# Fitting an antibody to a Bacillales 3'-5' exonuclease

The surface this antibody covers on its target, a 3'-5' exonuclease from Bacillales, is mostly loop, with some strand and helix. It offers acidic side chains alongside aromatic and other nonpolar ones.

The target, possibly one domain of the protein: MKIFNGKVVCPRCDGNGLVYKSKITNLDLIIYICDECEACWKDEKIRLENFQDLTTFLESKGLTYKDAQIHDLGYEWKS

The starting antibody Fv: VH: QITLKESGPTLVKPTQTLTLTCTVSGFSLSKYSVHWIRQPPGKALEWLGVIRYRGVIYYNAAFMSRLTITKDNSKNQVVLTMNNMDPVDTATYYCARIDSLLKSLDYWGQGTLVTVSS VL: DIQMTQSPSSLSASVGDRVTITCKASQDLSKSVAWYQQKPGKAPKLLIYDASNRDTGVPDRFSGSGYGTDFTFTISSLQPEDIATYFCQQFYFRQATFGQGTKLEIK

A model of the two together, with the target as the first chain:
């Protein structure tokens, strides 16, 4: 897992995106999202082999992107 | 060597649709996101939206009902469309590239002034 | 949504003066603030990123500081070519927000 200035670099973006922590409040669920490609992870193990696209993940929960209540918790979640 | 250039009409009439094209060189739209920003004469910069390199789009809520951003990676073009133009939309329109790790707009186009009047 | 409040809106100073411009965010941005210089008729140019780091080729007289919600941009000794409007800017999460700008004039 690559770190830049205390922020997690997205492994799918070839170094172009940063992964921020979020809460989907209407699912009471923590999720980690790349701010460029919107690859997402359900835990802090940010690896290329275990991402989903955010829209695919939300559809699996019966939500559209518009219906999801995503609360951004910031980039410096990994200490 | 990295460049962005805005092109399109410089004069539109009220109610018409504006279409602007940002043509990029020296980098790939398959790897970089592009932002649109405007500046009314003598006023502050207003962020309009972004098309991310994988195609995800976000708009400023104040403009989202009138605004469409698309791109064609093979043509190195990002297109802004804004419906129902009004004289208050008179501004210089810029496209800009983001350095996503530094969260800063490192390369800007020269801008194009679009005047909306009868 | 994050609001950026920049002050002052205009400033007049003499060559050689120290100039200070502030930007306040409505939410904690950590260090995620950039500063731009815009000369009349030109596109903005990046000067400072991550609150305090100068972009390549930016003179030493330009500096920035701050963390959280309060950010400061300083020109240590004003030069005639520094006449411009200066903007703070954040890009955090999915949006960009600019301060209102500070128009700097030489007296």
């Amino acid at each position: 897992m690559k770190i830049f200035n205390g922020k997690v670099v997205c492994p799918r973006c070839d170094g172009n995106g940063l992964v921020y922590k979020s809460k989907i409040t209407n699912l009471d669920l923590i999720i980690y999202i790349c701010d460029e490609c919107e690859a997402c992870w359900k835990d802090e193990k940010i690896r290329l082999e275990n991402f989903q696209d955010l829209t695919t993940f939300l559809e699996s929960k019966g939500l559209t992107y518009k219906d999801a209540q995503i609360h951004d918790l910031g980039y410096e979640w990994k200490s | 060597q990295i460049t962005l250039k805005e092109s399109g009409p410089t004069l539109v009439k009220p109610t018409q649709t504006l279409t602007l094209t940002c043509t990029v060189s020296g980098f790939s739209l398959s790897k970089y996101s592009v932002h649109w920003i405007r500046q009314p004469p003598g006023k502050a910069l207003e962020w309009l939206g972004v098309i991310r390199y994988r195609g995800v789009i976000y708009y400023n809520a104040a403009f989202m009902s009138r605004l469409t951003i698309t791109k064609d990676n093979s043509k190195n073009q990002v297109v802004l469309t804004m419906n129902n133009m009004d004289p208050v939309d008179t501004a210089t329109y810029y496209c800009a590239r983001i350095d996503s790790l530094l969260k800063s707009l490192d390369y800007w186009g020269q801008g194009t002034l679009v005047t909306v009047s009868s | 949504d994050i609001q950026m409040t920049q002050s002052p809106s205009s400033l007049s100073a003499s060559v050689g003066d120290r100039v200070t411009i502030t930007c306040k965010a409505s939410q904690d941005l950590s260090k995620s603030v950039a500063w731009y210089q815009q000369k009349p008729g030109k596109a903005p140019k990046l000067l400072i990123y991550d609150a305090s780091n100068r972009d390549t080729g930016v003179p030493d007289r330009f500096s920035g500081s701050g963390y959280g919600t309060d950010f400061t941009f300083t020109i240590s000794s004003l030069q005639p070519e520094d006449i411009a409007t200066y903007f703070c800017q954040q890009f955090y999460f999915r949006q960009a927000t600019f301060g209102q700008g500070t128009k700097l004039e030489i007296k």

All structures and outcomes here come from computation, not experiment. Numbering is sequential along each chain. Antibody residues are marked heavy or light, and unmarked residues are the target's.

At the start, heavy S33, heavy R52 and heavy S100 meet the acidic loop at D35 and E36. Heavy Y58 and light R94 hold E38 and Y65, while heavy L101 rests against F4 and L18.

## Heavy R52Y and light R94Q

Is the variant with heavy R52Y and light R94Q predicted to outperform the starting design? No, it underperforms.

Heavy R52 hydrogen-bonds to the D35 backbone, and light R94 forms a salt bridge with E38 and hydrogen bonds with Y20 and Y65. The variant cannot be placed reliably, but losing two positive charges beside an acidic surface is a plausible cause.

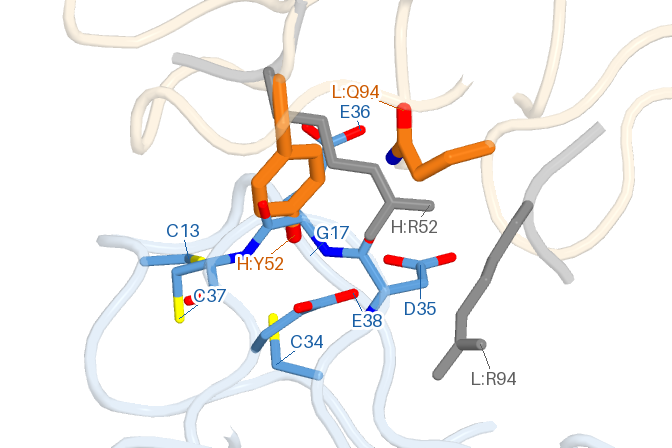
Light R94Q and heavy R52Y are overlaid on the earlier pose near D35, E36 and E38, with old side chains gray, new ones orange and target residues blue. Only one of the repeated predictions is pictured each time, with dashes for its possible hydrogen bonds; the text follows the consensus of the predictions, so the two can differ.

## Heavy R52N, heavy Y58N and light F93A

Can heavy R52N, heavy Y58N and light F93A deliver tighter modelled binding? No, the variant falls short.

The heavy Y58 hydroxyl bonds to E38 and Y65, and light F93 lies against Y20, D72 and G74. All three replacements are smaller and may not reach their partners, though the new arrangement is uncertain.

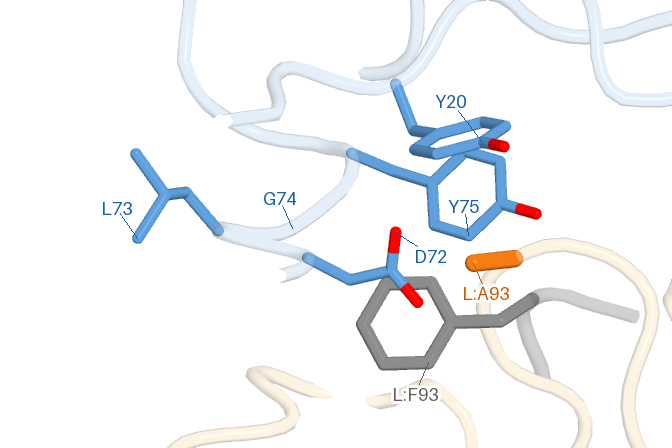
Light F93A is shown beside Y20, D72 and G74.

## Heavy S33Y, heavy S100H and light Y92V

Is predicted binding worse with heavy S33Y, heavy S100H and light Y92V? Yes, it is worse.

Both serines hydrogen-bond to E36, whereas light Y92 has no lasting contact. Rings may crowd the space where small hydroxyls fit, but there is no dependable structure to confirm it.

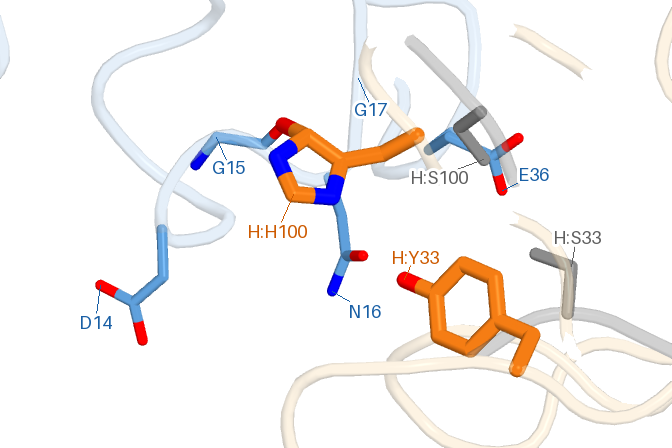
Heavy S100H and heavy S33Y appear near N16 and E36.

## Heavy S33K, heavy R52Q and heavy Y53E

Do heavy S33K, heavy R52Q and heavy Y53E leave computed binding unchanged? No, it goes down.

All three original residues touch E36, and heavy Y53 also covers C13 and C37. Glutamate there might repel E36, although the variant's contacts remain unresolved.

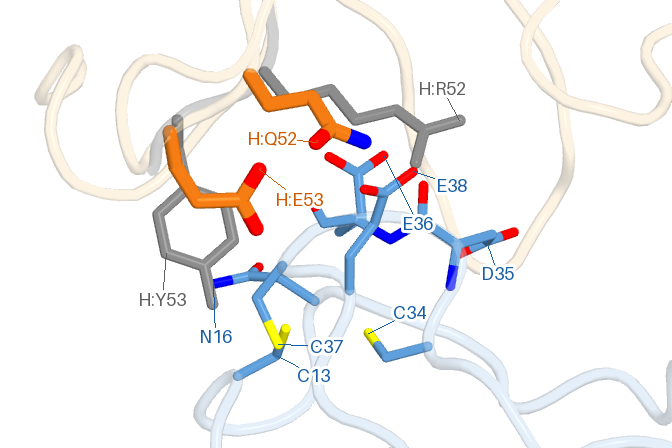
Heavy Y53E and heavy R52Q are overlaid on the earlier pose near C13, E36 and C37.

## Heavy R54Q, light F93K and light R94F

Is it fair to say that heavy R54Q, light F93K and light R94F improve predicted binding? No, the variant underperforms.

Glutamine removes a positive charge near R12, which could help. Giving up the light F93 ring and the polar bonds of light R94 may cost more, but no trustworthy pose emerges to show it.

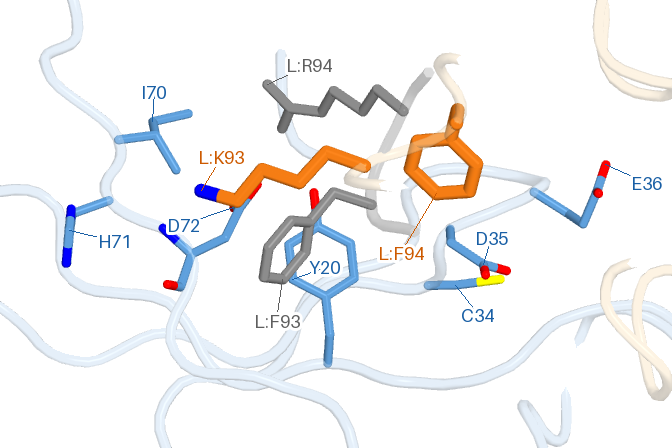
Light R94F and light F93K are overlaid on the earlier pose near Y20, D35 and D72.

## Heavy S33A, heavy I98L and heavy L102I

Can the variant with heavy S33A, heavy I98L and heavy L102I out-bind the starting design in the model? No, it ties.

None of the new residues keeps a steady contact. E36 loses its hydrogen bonds to both serines and F4 loses heavy L102, while heavy R52 gains a bond to the E36 backbone. The lost contacts seem dispensable or compensated, and the starting design stays.

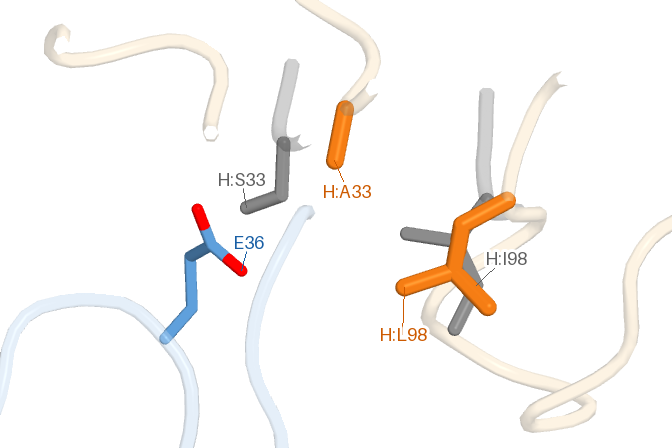
Heavy S33A and heavy I98L are shown with E36.

## Heavy S33T, heavy R52F and light Y92G

Is the variant with heavy S33T, heavy R52F and light Y92G expected to bind worse? Yes, it is.

Threonine keeps a hydroxyl for E36, but phenylalanine lacks arginine's charge and cannot donate its hydrogen bond to D35. Glycine may also loosen its loop. With the placement in doubt, both explanations are tentative.

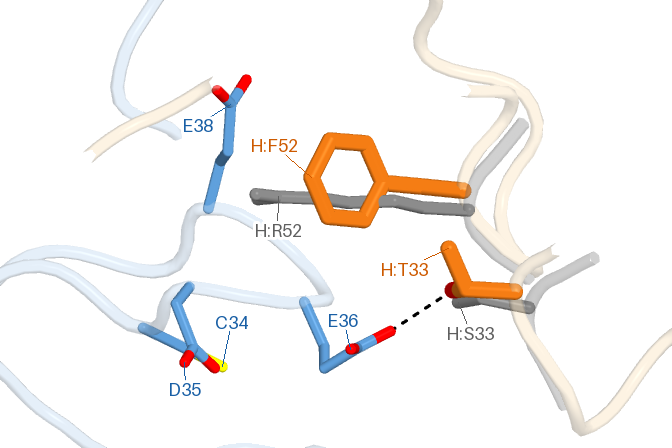
Heavy R52F and heavy S33T appear beside D35, E36 and E38.

## Heavy V56R and heavy Y58F

Do heavy V56R and heavy Y58F leave predicted binding unchanged? No, it goes up.

Valine only rests against E38. Heavy R56 adds a salt bridge to it, hydrogen-bonds to T55 and lies along Y65. Heavy F58 still touches Y65 but gives up the hydroxyl's bonds, and light R94 loses its bridge to E38. The new arginine's reach and charge probably outweigh those losses. Both substitutions carry forward.

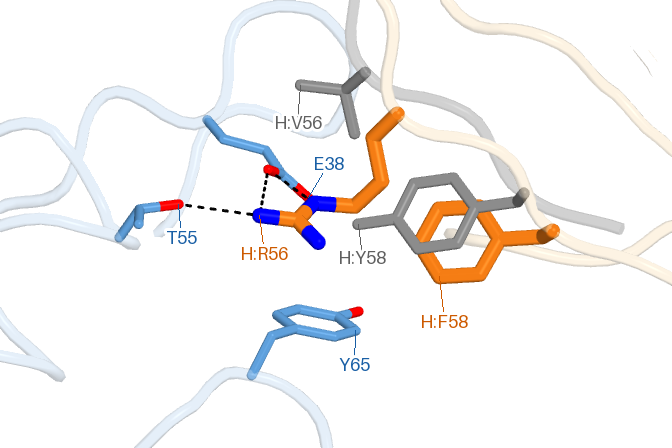
Heavy V56R and heavy Y58F are shown with E38, T55 and Y65.

## Heavy F58Y and heavy K103R

Is the variant with heavy F58Y and heavy K103R computed to outperform the best design so far? No, it underperforms.

Heavy K103 pairs with D35, lies against L18 and hydrogen-bonds to Y75. Tyrosine has already fitted at heavy position 58, so suspicion falls on arginine's broader tip, though this step yields no reliable geometry.

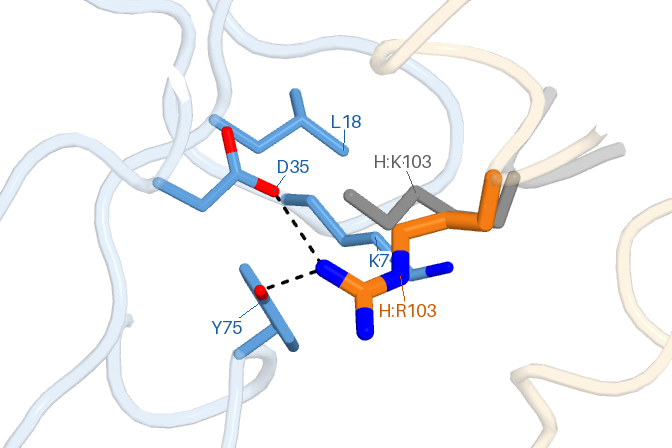
Heavy K103R is shown among L18, D35 and Y75.

## Heavy R52K, heavy Y53T and light S32E

Can the variant with heavy R52K, heavy Y53T and light S32E out-bind the best design so far? Yes, by a large predicted margin.

Heavy K52 keeps the bond to the D35 backbone and forms a salt bridge with E36, where arginine's was with E38. Heavy T53 trades contact with C37 for a hydrogen bond to the E36 backbone. Light E32 loses serine's bond to K7 and only grazes it. A closer polar fit around E36 is the likely gain, although no substitution is tested alone. All three carry forward.

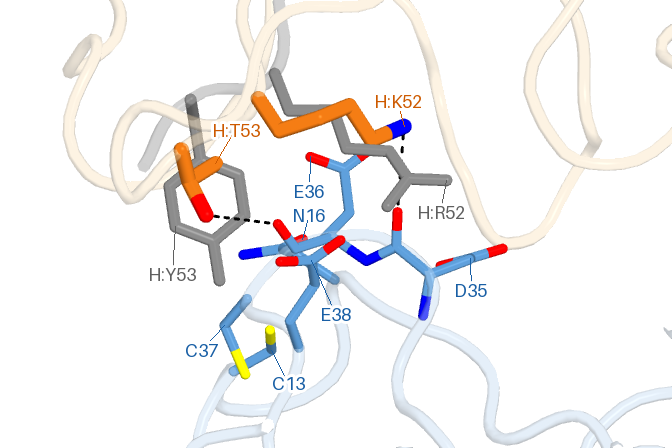
Heavy R52K and heavy Y53T appear beside D35, E36, C37 and E38.

## Heavy S100R, light E32V and light F93L

Is modelled binding worse with heavy S100R, light E32V and light F93L? Yes, far worse.

Heavy R100 gains salt bridges with D35 and E36 but loses serine's hydrogen bond to the N16 backbone, and heavy K52 no longer packs against E36. Light L93 loses G74, while light V32 only brushes K7. The contacts do not readily explain so large a drop, though arginine may crowd the acidic loop.

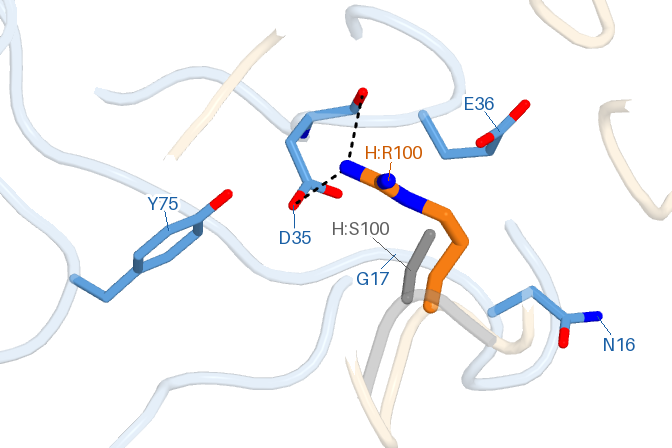
Heavy S100R is shown with N16, D35 and E36.

## Heavy S100D and heavy L102I

Do heavy S100D and heavy L102I leave expected binding unchanged? No, it goes down.

Aspartate drops serine's bonds to N16 and E36 and sets a negative charge beside D35 and E36. Isoleucine still touches F4, so repulsion is the likelier cause.

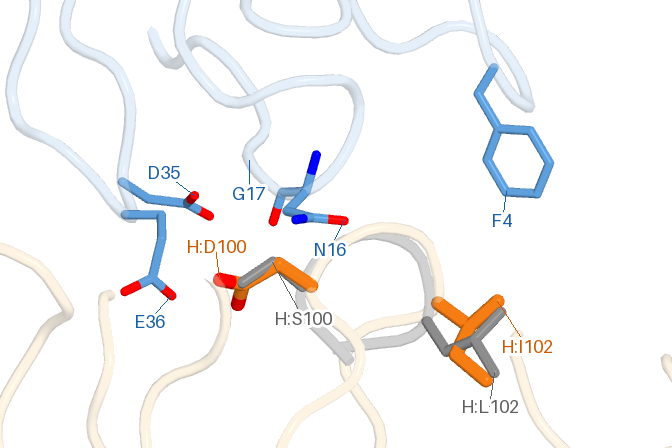
Heavy S100D and heavy L102I appear with F4, N16, D35 and E36.

## Heavy R54N, heavy S100P and light K31R

Is the variant with heavy R54N, heavy S100P and light K31R predicted to outperform the best design so far? No, it underperforms.

Heavy N54 escapes the like charge of R12 and bonds to E38, but loses a salt bridge with D53. Light R31 gains one with E76. Proline touches N16 yet cannot donate serine's hydrogen bonds, which may outweigh the gains.

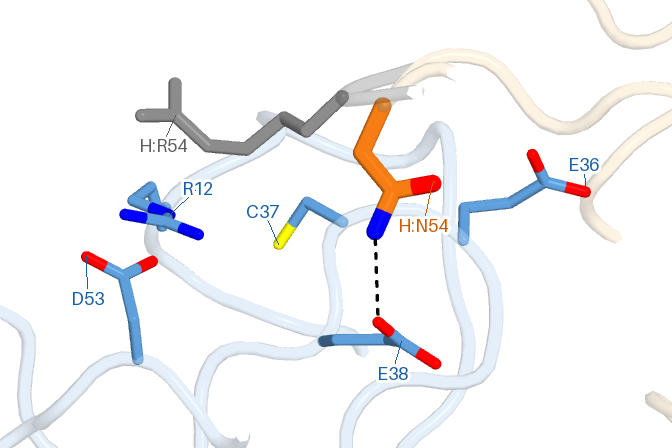
Heavy R54N is shown near R12, C37, E38 and D53.

## Heavy R56L, heavy F58M and light R94L

Can heavy R56L, heavy F58M and light R94L strengthen computed binding? No, the variant falls far short.

Heavy L56 still touches E38 and Y65, but without the salt bridge or the bond to T55. Heavy M58 scarcely reaches Y65. Light L94 sits against D35, losing arginine's bonds to Y20 and Y65 and its salt bridge, by now with D72. Nonpolar contact alone appears insufficient here.

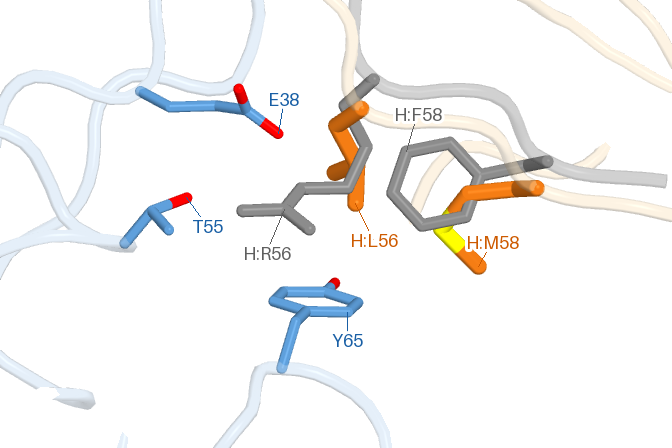
Heavy R56L and heavy F58M appear beside E38, T55 and Y65.

## Heavy R54S, heavy F58Y and heavy I98Y

Is predicted binding worse with heavy R54S, heavy F58Y and heavy I98Y? No, it is better.

Heavy S54 gives up the D53 salt bridge, but removes the charge near R12 and hydrogen-bonds to the E36 backbone. Heavy Y58 bonds to Y65 again, and heavy Y98 only skims D35 and E36. Heavy S100 shifts its hydroxyl from N16 and E36 toward the L18 backbone. Less repulsion and new hydrogen bonds plausibly share the credit, and all three substitutions are kept.

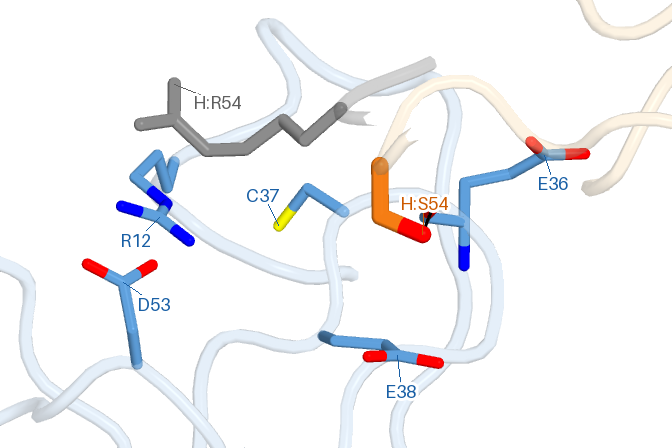
Heavy R54S is shown near R12, E36, C37 and D53.

## The resulting design

The best design overall: VH: QITLKESGPTLVKPTQTLTLTCTVSGFSLSKYSVHWIRQPPGKALEWLGVIKTSGRIYYNAAFMSRLTITKDNSKNQVVLTMNNMDPVDTATYYCARYDSLLKSLDYWGQGTLVTVSS VL: DIQMTQSPSSLSASVGDRVTITCKASQDLSKEVAWYQQKPGKAPKLLIYDASNRDTGVPDRFSGSGYGTDFTFTISSLQPEDIATYFCQQFYFRQATFGQGTKLEIK

It carries heavy R52K, heavy Y53T, heavy R54S, heavy V56R, heavy I98Y and light S32E. Its interface is modelled with confidence, and it is predicted to bind far better than the start.

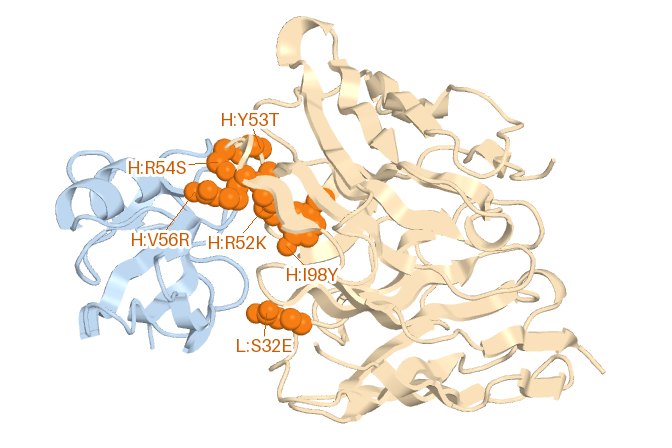
The final complex has the target in pale blue, the antibody in pale orange and side chains that differ from the start as orange spheres.

## What this target wants

Because substitutions come in groups, the preferences of single positions are inferences. The predictions favor positive charges placed at the target's acids: heavy K52 at D35 and E36, heavy R56 at E38, and light R94 at D72. They also favor small hydroxyl residues along the loop backbones, with heavy T53 and heavy S54 at E36, and heavy S100 from N16 to L18.

Around this polar center, the favored design keeps heavy Y58 at Y65, heavy L101 on F4 and L18, heavy K103 along Y75, and light F93 over Y20 and G74. Light E32 ends up paired with K7.

Predicted binding falls in variants that make heavy position 100 bulky, acidic or proline, remove the charge at heavy positions 52 or 56 or light position 94, or take the ring from light F93. Extra salt bridges do not guarantee a gain, so side-chain size deserves as much care as charge.